The site on signal peptidase I from Oscillatoriophycideae posed a mixed chemical problem: nonpolar side chains and prolines, spread over short helices and loops, lay among charged groups and exposed backbone. A binder had to cover the former without stranding the latter away from water. All structures here were modelled, and every effect on binding came from a calculation rather than an experiment.

Target sequence: MPSESMVPTLQVDDRIFVKRDPTYRPRMGDLIVFQAPVEAIARLDAHPNTLFVKRIVGGPNQTVEVKYGRVLINDKPLAESYASLANYEWGPEKIPNGSYFVLGDNRNYSADSHVWGFLPMEDILGKAYKIYWPANRVRSLLK

Starting 90-residue minibinder: SPDVDKAVRRFLFNLIKNVFAELEKKRPDILKEFKSKVKKISTFDEFLEIFAKEILLQPEAKSLGLSPSVVQNKRKHLKKIWKDIVDYLQ

Folding the sequences together gives this model.
Amino acid sequence: MPSESMVPTLQVDDRIFVKRDPTYRPRMGDLIVFQAPVEAIARLDAHPNTLFVKRIVGGPNQTVEVKYGRVLINDKPLAESYASLANYEWGPEKIPNGSYFVLGDNRNYSADSHVWGFLPMEDILGKAYKIYWPANRVRSLLK
Amino acid sequence: SPDVDKAVRRFLFNLIKNVFAELEKKRPDILKEFKSKVKKISTFDEFLEIFAKEILLQPEAKSLGLSPSVVQNKRKHLKKIWKDIVDYLQ
Repeated sequence: MPSESMVPTLQVDDRIFVKRDPTYRPRMGDLIVFQAPVEAIARLDAHPNTLFVKRIVGGPNQTVEVKYGRVLINDKPLAESYASLANYEWGPEKIPNGSYFVLGDNRNYSADSHVWGFLPMEDILGKAYKIYWPANRVRSLLK
Repeated sequence: SPDVDKAVRRFLFNLIKNVFAELEKKRPDILKEFKSKVKKISTFDEFLEIFAKEILLQPEAKSLGLSPSVVQNKRKHLKKIWKDIVDYLQ
């Protein structure tokens, strides 16, 4: 499990608060917590109970592509000040209804949707909203 | 919809049965080990771990359209039928 996948947004050993609200409707740019994807269990020896944190960069029925190091949504560049340049290409592909495309902010050190595809909404456990530890890193993850 | 959910579960179970039949034919060693491991479990998470690691990456699964991606998209349906799958193998 690449604990560096959200660097610099989340550092290794950051402790985060997660809001677990059954009425939560995932939004573009949210940092979300979800169960280990089946690809990660199969290929990366993840346990099903392992929690992953990634950013939503594409939502249902949008066309997503990774090209020239950046995400394109419906053929338009996504503003991504939070993310490093990707060294891979992906898509274009339409995101199924009820699913999301999620990437780590540390693009080249993240096993995310560019490796294992789309994340169904049902597998999203909550939204990361605050770093609470260590003390010098305490901050809101919300805009 | 309940009717769509039941149809997806039936489709998924049949797909998995076909993969087991192909493994019995071509890689009975893999299927035998899988059967042995799933005898000892009591939770879906245990089943999913073994299933993903032992079955989903096999060429026999891929050739019939079963993959980690398919299971990811049908994880909730697999959770509803996994005990029936284990029973089928007995």

The binder met the site mainly with its third helix, the loop after it, and its fifth helix. Each round made substitutions in the reference, the best design up to that point.

Round 1 made Arg9→Gln/Phe11→Glu/Asn73→Phe. Arg9 and Phe11, in the first helix, had no lasting contact with the target, while Asn73, in the fifth, grazed the target's Phe118 and Pro120. The predicted effect on binding was favorable, and the variant became the reference. Phe73 settled against both target residues, although the salt bridge from binder Lys76 to target Glu122 was lost. Better nonpolar contact was a plausible cause, but the distant substitutions could not be ruled out.

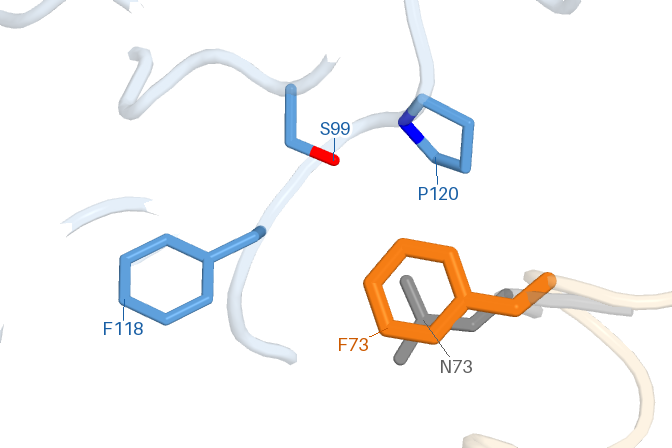
Asn73→Phe beside the target's Ser99, Phe118 and Pro120, with the old side chain gray, the new one orange and target residues blue. The close-ups each come from a single predicted structure, whose polar contacts are dashed; the text goes by what most predictions agree on, which may be fewer bonds.

Round 2 made Glu49→Ile in the third helix, where the glutamate lay against the target's Pro48. The variant was predicted to bind more strongly than the reference and replaced it. Ile49 kept the proline contact; elsewhere, binder Lys53 gained contact with target Ala42, and binder Ala52 lost it with target Ile41. A hydrocarbon side chain probably suited the proline ring better than a carboxylate had.

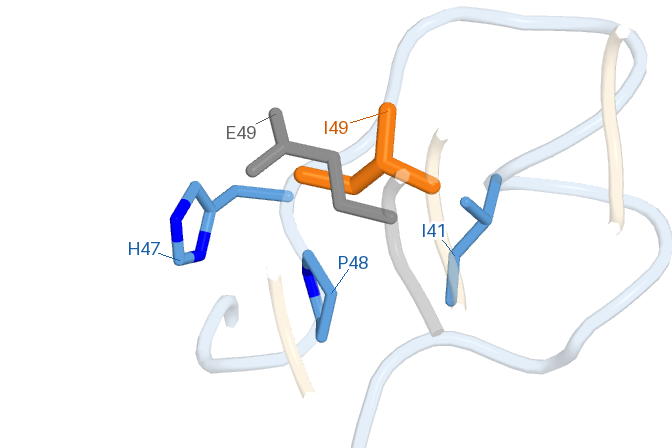
Glu49→Ile with the target's Ile41, His47 and Pro48.

Round 3 made Leu56→Ile/Leu57→Lys/Phe73→Tyr. In the binder's loop, Leu56 brushed the target's Val38 and Leu57 rested on its Ala42 and Arg43; Phe73 lay against the target's Ser99 and Pro120. The combination greatly weakened the predicted interaction, and no reliable binding geometry emerged. A lysine near the target's Arg43 could have been repelled, but the three effects were not separable.

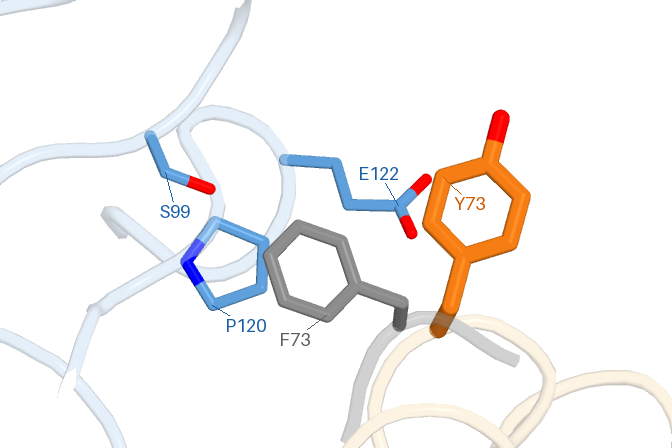
Phe73→Tyr with the target's Ser99, Pro120 and Glu122.

Round 4 made Arg75→Leu, in the fifth helix, where the arginine hydrogen-bonded to the backbone of the target's Ala36. The computed verdict was essentially unchanged binding, so the reference stood. Leu75 could not form that bond and only skimmed the target's Val38, suggesting that the bond contributed little on balance.

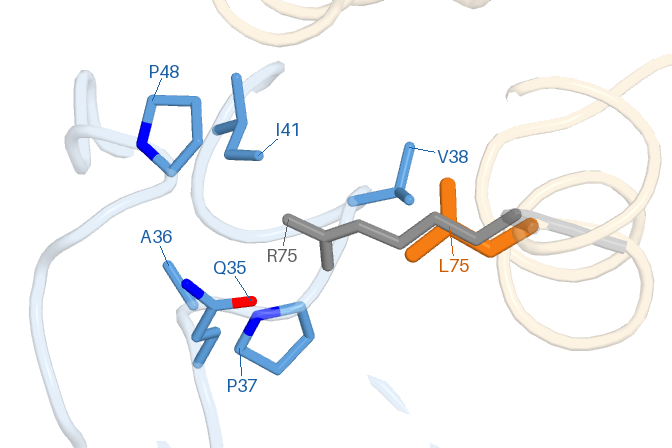
Arg75→Leu with the target's Gln35, Ala36, Pro37 and Val38.

Round 5 made Phe73→Leu, replacing the ring that lay against the target's Ser99 and Pro120. The predicted affinity held about steady, and Phe73 was retained. Leu73 leaned on the target's Phe118 instead, and binder Arg75 picked up a contact with target Gln35. Nonpolar bulk apparently served here without being aromatic.

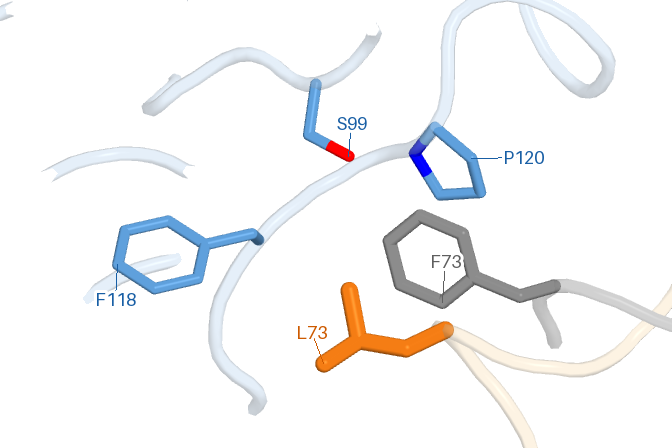
Phe73→Leu with the target's Ser99, Phe118 and Pro120.

Round 6 made Ala52→Asp in the third helix, where the methyl group touched the target's Ala42. This was computed to be strongly unfavorable, and the binder could not be placed with any certainty. Close contact with the target's helix probably left neither room nor water for a carboxylate.

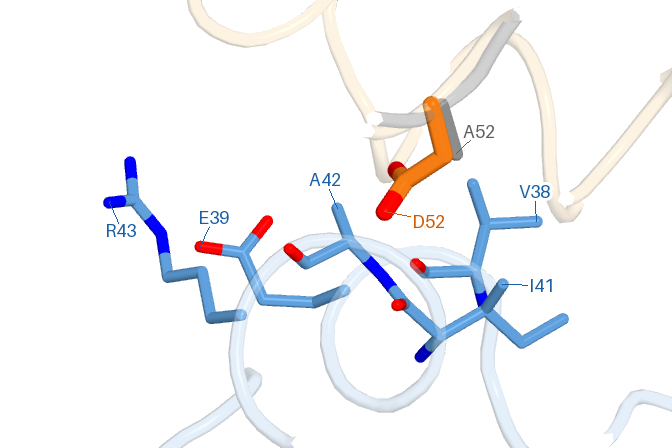
Ala52→Asp, laid onto the earlier design's pose, with the target's Glu39, Ile41 and Ala42.

Round 7 made Gln72→Tyr in the fifth helix. The glutamine touched the target's Pro37, Val38 and Pro120, and hydrogen-bonded to its Val38 backbone and to Asp123. The variant was expected to bind far less strongly than the reference, and its complex was too uncertain to interpret. A bulky phenol presumably could not reproduce the paired donor and acceptor of the amide.

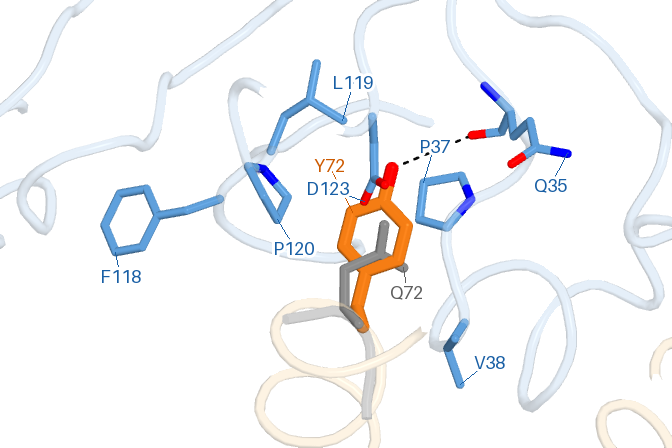
Gln72→Tyr with the target's Pro37, Val38, Pro120 and Asp123.

Round 8 made Asp45→Gly in the binder's third helix, where the aspartate met the target's Pro48 and hydrogen-bonded to its Asn49. The substitution left the predicted interaction more or less alone and was not adopted. Gly45 kept only a faint contact with the proline, so the aspartate's contacts seemed dispensable.

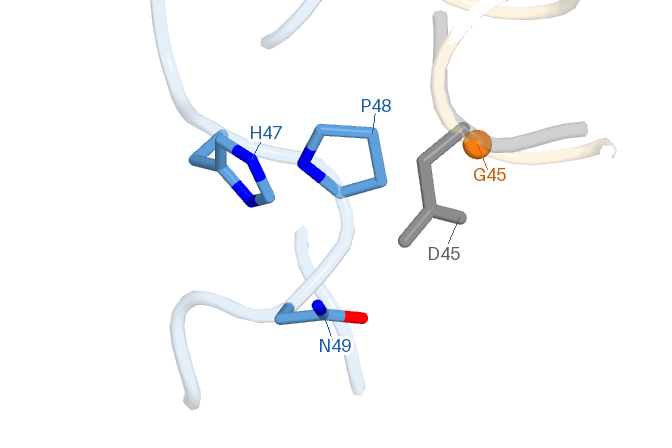
Binder Asp45→Gly with the target's His47, Pro48 and Asn49.

Round 9 made Ile49→Phe/Ala52→Arg/Ser69→His. Ile49 sat against the target's Pro48, Ala52 against its Ala42, and Ser69 just reached its Glu39. The verdict was sharply reduced predicted binding, without a dependable model of the complex. All three side chains grew, so crowding was plausible. An arginine in the small space at position 52 was a suspect, though it was not tested alone.

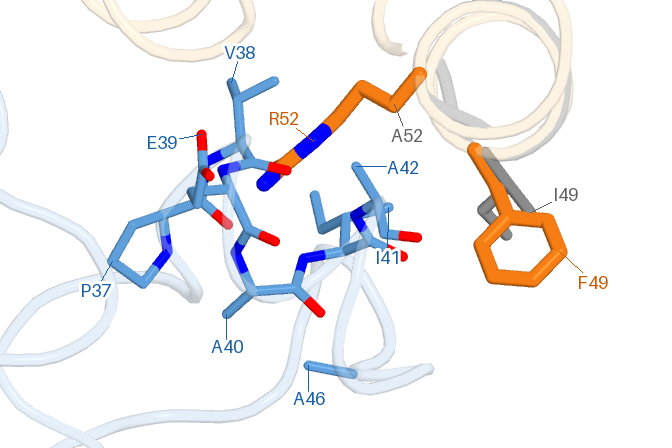
Ala52→Arg and Ile49→Phe, laid onto the earlier design's pose, with the target's Val38, Ile41, Ala42 and Ala46.

Round 10 made Lys53→Trp in the third helix. The lysine lay along the target's Ala42 and formed a salt bridge with the target's Asp45. The predicted affinity declined steeply, and no trustworthy placement was found. Either the missing charge or the bulk of the indole could have been responsible.

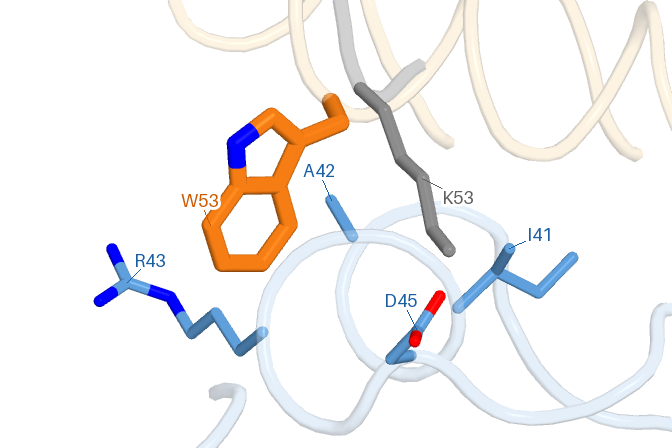
Lys53→Trp with the target's Ile41, Ala42, Arg43 and Asp45.

Round 11 made Lys53→Leu, putting a smaller nonpolar group in place of the same partner of the target's Ala42 and Asp45. The modelled effect was highly unfavorable, again with the binding mode unresolved. Since leucine and tryptophan both fared badly, loss of the salt bridge was a likelier explanation than bulk alone.

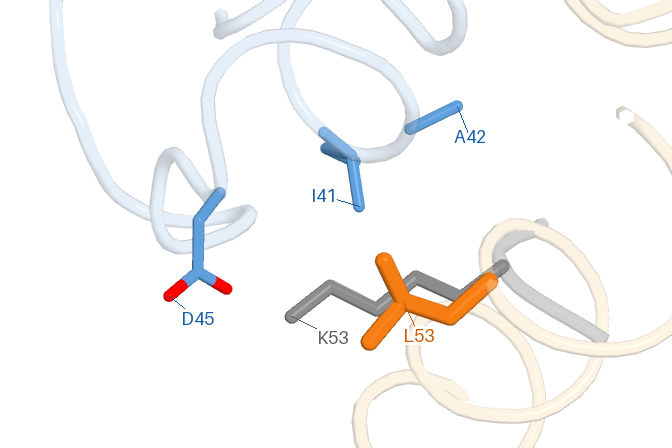
Lys53→Leu with the target's Ile41, Ala42 and Asp45.

Round 12 made Ile49→Leu/Pro68→Ala/Arg75→Ala. Ile49 contacted the target's Pro48, Pro68 in the fifth helix covered its Val38 and Glu39, and Arg75 bonded to its Ala36 backbone. The variant was predicted to bind much less strongly than the reference and gave no credible complex. Arg75 had been replaceable in round 4, which cast suspicion on the lost proline ring or the altered branching at position 49 without establishing either.

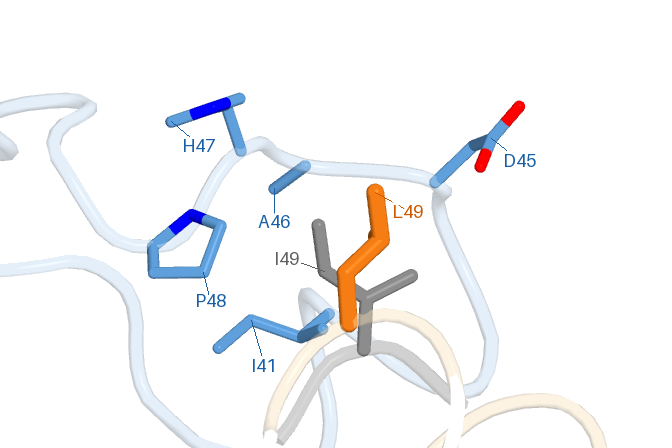
Ile49→Leu with the target's Ile41, His47 and Pro48.

Round 13 made Val71→Leu in the fifth helix, where the valine touched the target's Val38. This strengthened the predicted interaction, and the variant became the reference. Leu71 kept the same partner, while binder Gln72 no longer nestled against Val38 but still bonded to its backbone. The contacts did not explain the gain; leucine's longer reach or greater helix propensity may have helped.

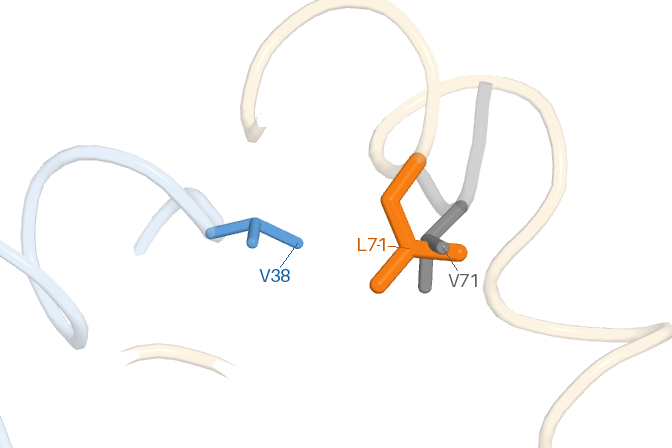
Val71→Leu with the target's Val38.

Round 14 made Lys53→Met/Leu56→Ile/Leu57→Met. Lys53 lay against the target's Ala42 and Asp45 and paired with the latter's charge, Leu56 grazed the target's Val38, and Leu57 met its Ala42 and Arg43. The computed verdict was greatly reduced binding, with no convincing arrangement of the two chains. Losing the salt bridge could have sufficed, as rounds 10 and 11 suggested, so the loop substitutions could not be judged.

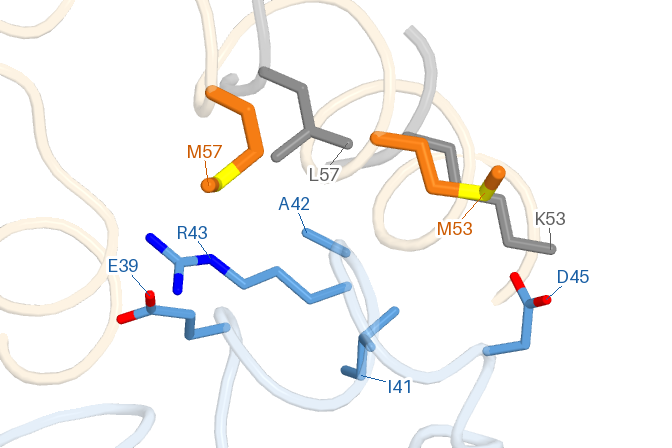
Lys53→Met and Leu57→Met with the target's Ala42, Arg43 and Asp45.

Round 15 made Phe73→Glu, where the ring now spanned the target's Ser99, Phe118 and Pro120. The predicted affinity declined, and the reference stood. Glu73 made only glancing contact with Phe118 and Pro120. Binder Gln72 regained its close contact with target Val38, and binder Asp45 lost its hydrogen bond to target Asn49. Given that leucine had been tolerated, this patch appeared to prefer a nonpolar cover.

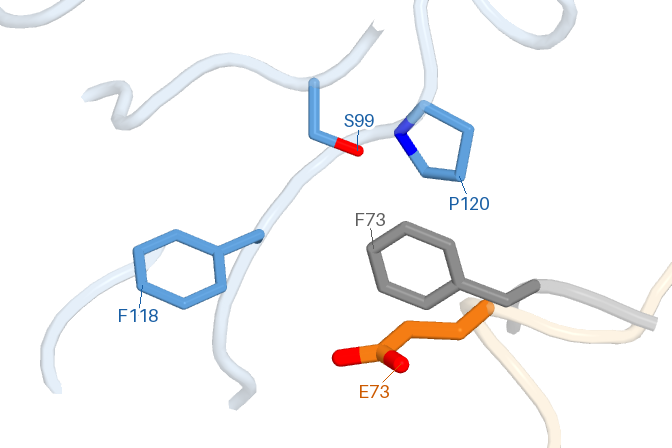
Phe73→Glu with the target's Ser99, Phe118 and Pro120.

Round 16 made Lys53→Gly/Leu71→Phe/Gln72→Glu. Lys53 held the salt bridge to the target's Asp45, Leu71 touched its Val38, and Gln72 bonded to its Val38 backbone and Asp123. The predicted effect was very unfavorable, leaving the binder's position undetermined. The variant lacked the salt bridge and would have set a carboxylate beside the target's Asp123. Either could have been costly, so little was learned about Phe71.

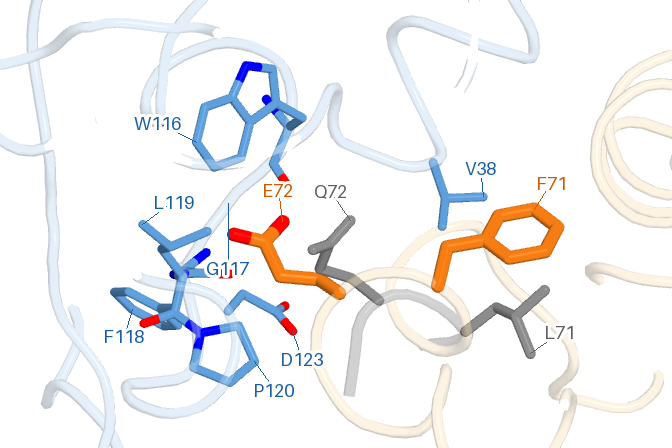
Gln72→Glu and Leu71→Phe, laid onto the earlier design's pose, with the target's Val38, Pro120 and Asp123.

Round 17 made Ala52→Glu/Lys53→Arg/Arg75→Asp, at residues that engaged the target's Ala42, Asp45 and Ala36 backbone, respectively. The variant was expected to bind far less strongly than the reference, and no reliable complex was obtained. Glu52 echoed the acidic substitution of round 6, and Asp75 added negative charge near an already acidic surface. Whether arginine alone could stand in for Lys53 remained open.

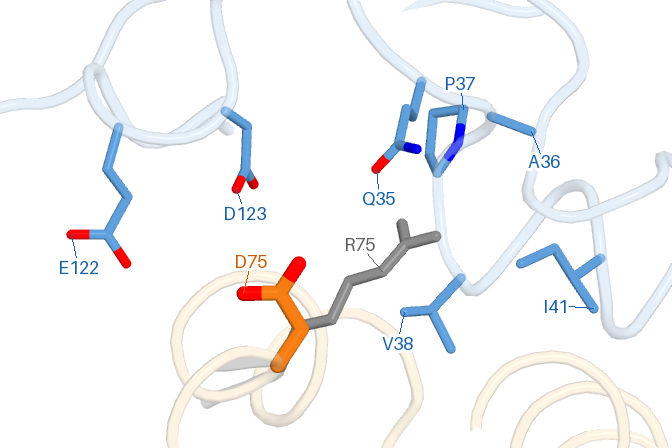
Arg75→Asp, laid onto the earlier design's pose, with the target's Gln35, Ala36, Glu122 and Asp123.

Round 18 made Gln72→Met, replacing the amide that sat against the target's Pro37 and Pro120 and bonded to its Val38 backbone and Asp123. This markedly weakened the predicted interaction. Met72 touched the target's Pro37, Trp116 and Pro120 but made neither hydrogen bond. Binder Lys53 also lay less closely against target Asp45, and binder Phe73 lost target Ser99 and Phe118. Since methionine is near glutamine in size, the amide's hydrogen bonds were probably what mattered.

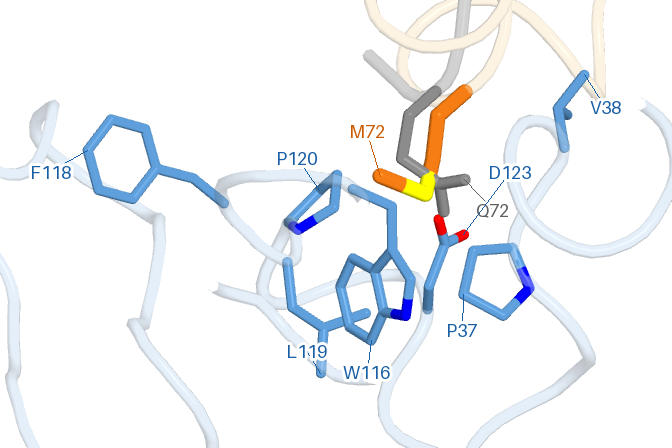
Gln72→Met with the target's Pro37, Val38, Trp116, Pro120 and Asp123.

The best design overall came from round 13 and carried Arg9→Gln/Phe11→Glu/Glu49→Ile/Val71→Leu/Asn73→Phe. It was predicted to bind far better than the starting design, through a confidently modelled interface that again included the salt bridge from binder Lys76 to target Glu122.

Final sequence: SPDVDKAVQRELFNLIKNVFAELEKKRPDILKEFKSKVKKISTFDEFLIIFAKEILLQPEAKSLGLSPSVLQFKRKHLKKIWKDIVDYLQ

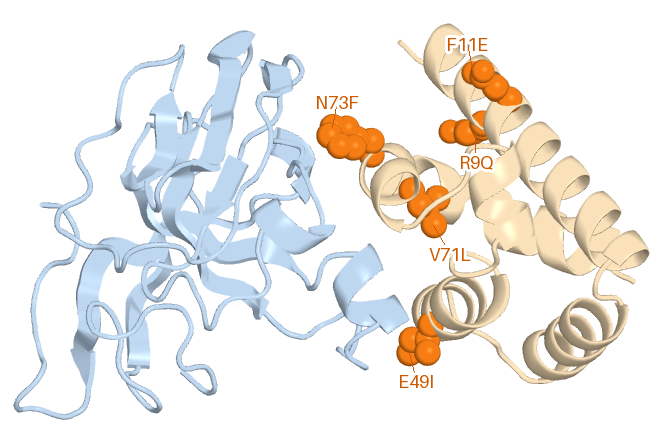
The whole final complex, with the target pale blue, the binder pale orange and the side chains that differ from the start as orange spheres.

Taken together, the predictions favored a binder with two polar anchors: Lys53, paired with the target's Asp45, and Gln72, bonded to the target's Val38 backbone and Asp123. Around them they favored nonpolar side chains, with isoleucine at binder position 49 against target Pro48, leucine at 71 against target Val38, and phenylalanine or leucine at 73 on the target's Phe118 and Pro120 patch. Position 52 appeared to need a small, uncharged residue against target Ala42. Binder Asp45 and Arg75 each tolerated a replacement, while Leu57 and Pro68 made contacts but were never varied alone. The predictions argued against trading either anchor for a hydrophobic or aromatic side chain, and against placing a carboxylate at binder position 52 or 73.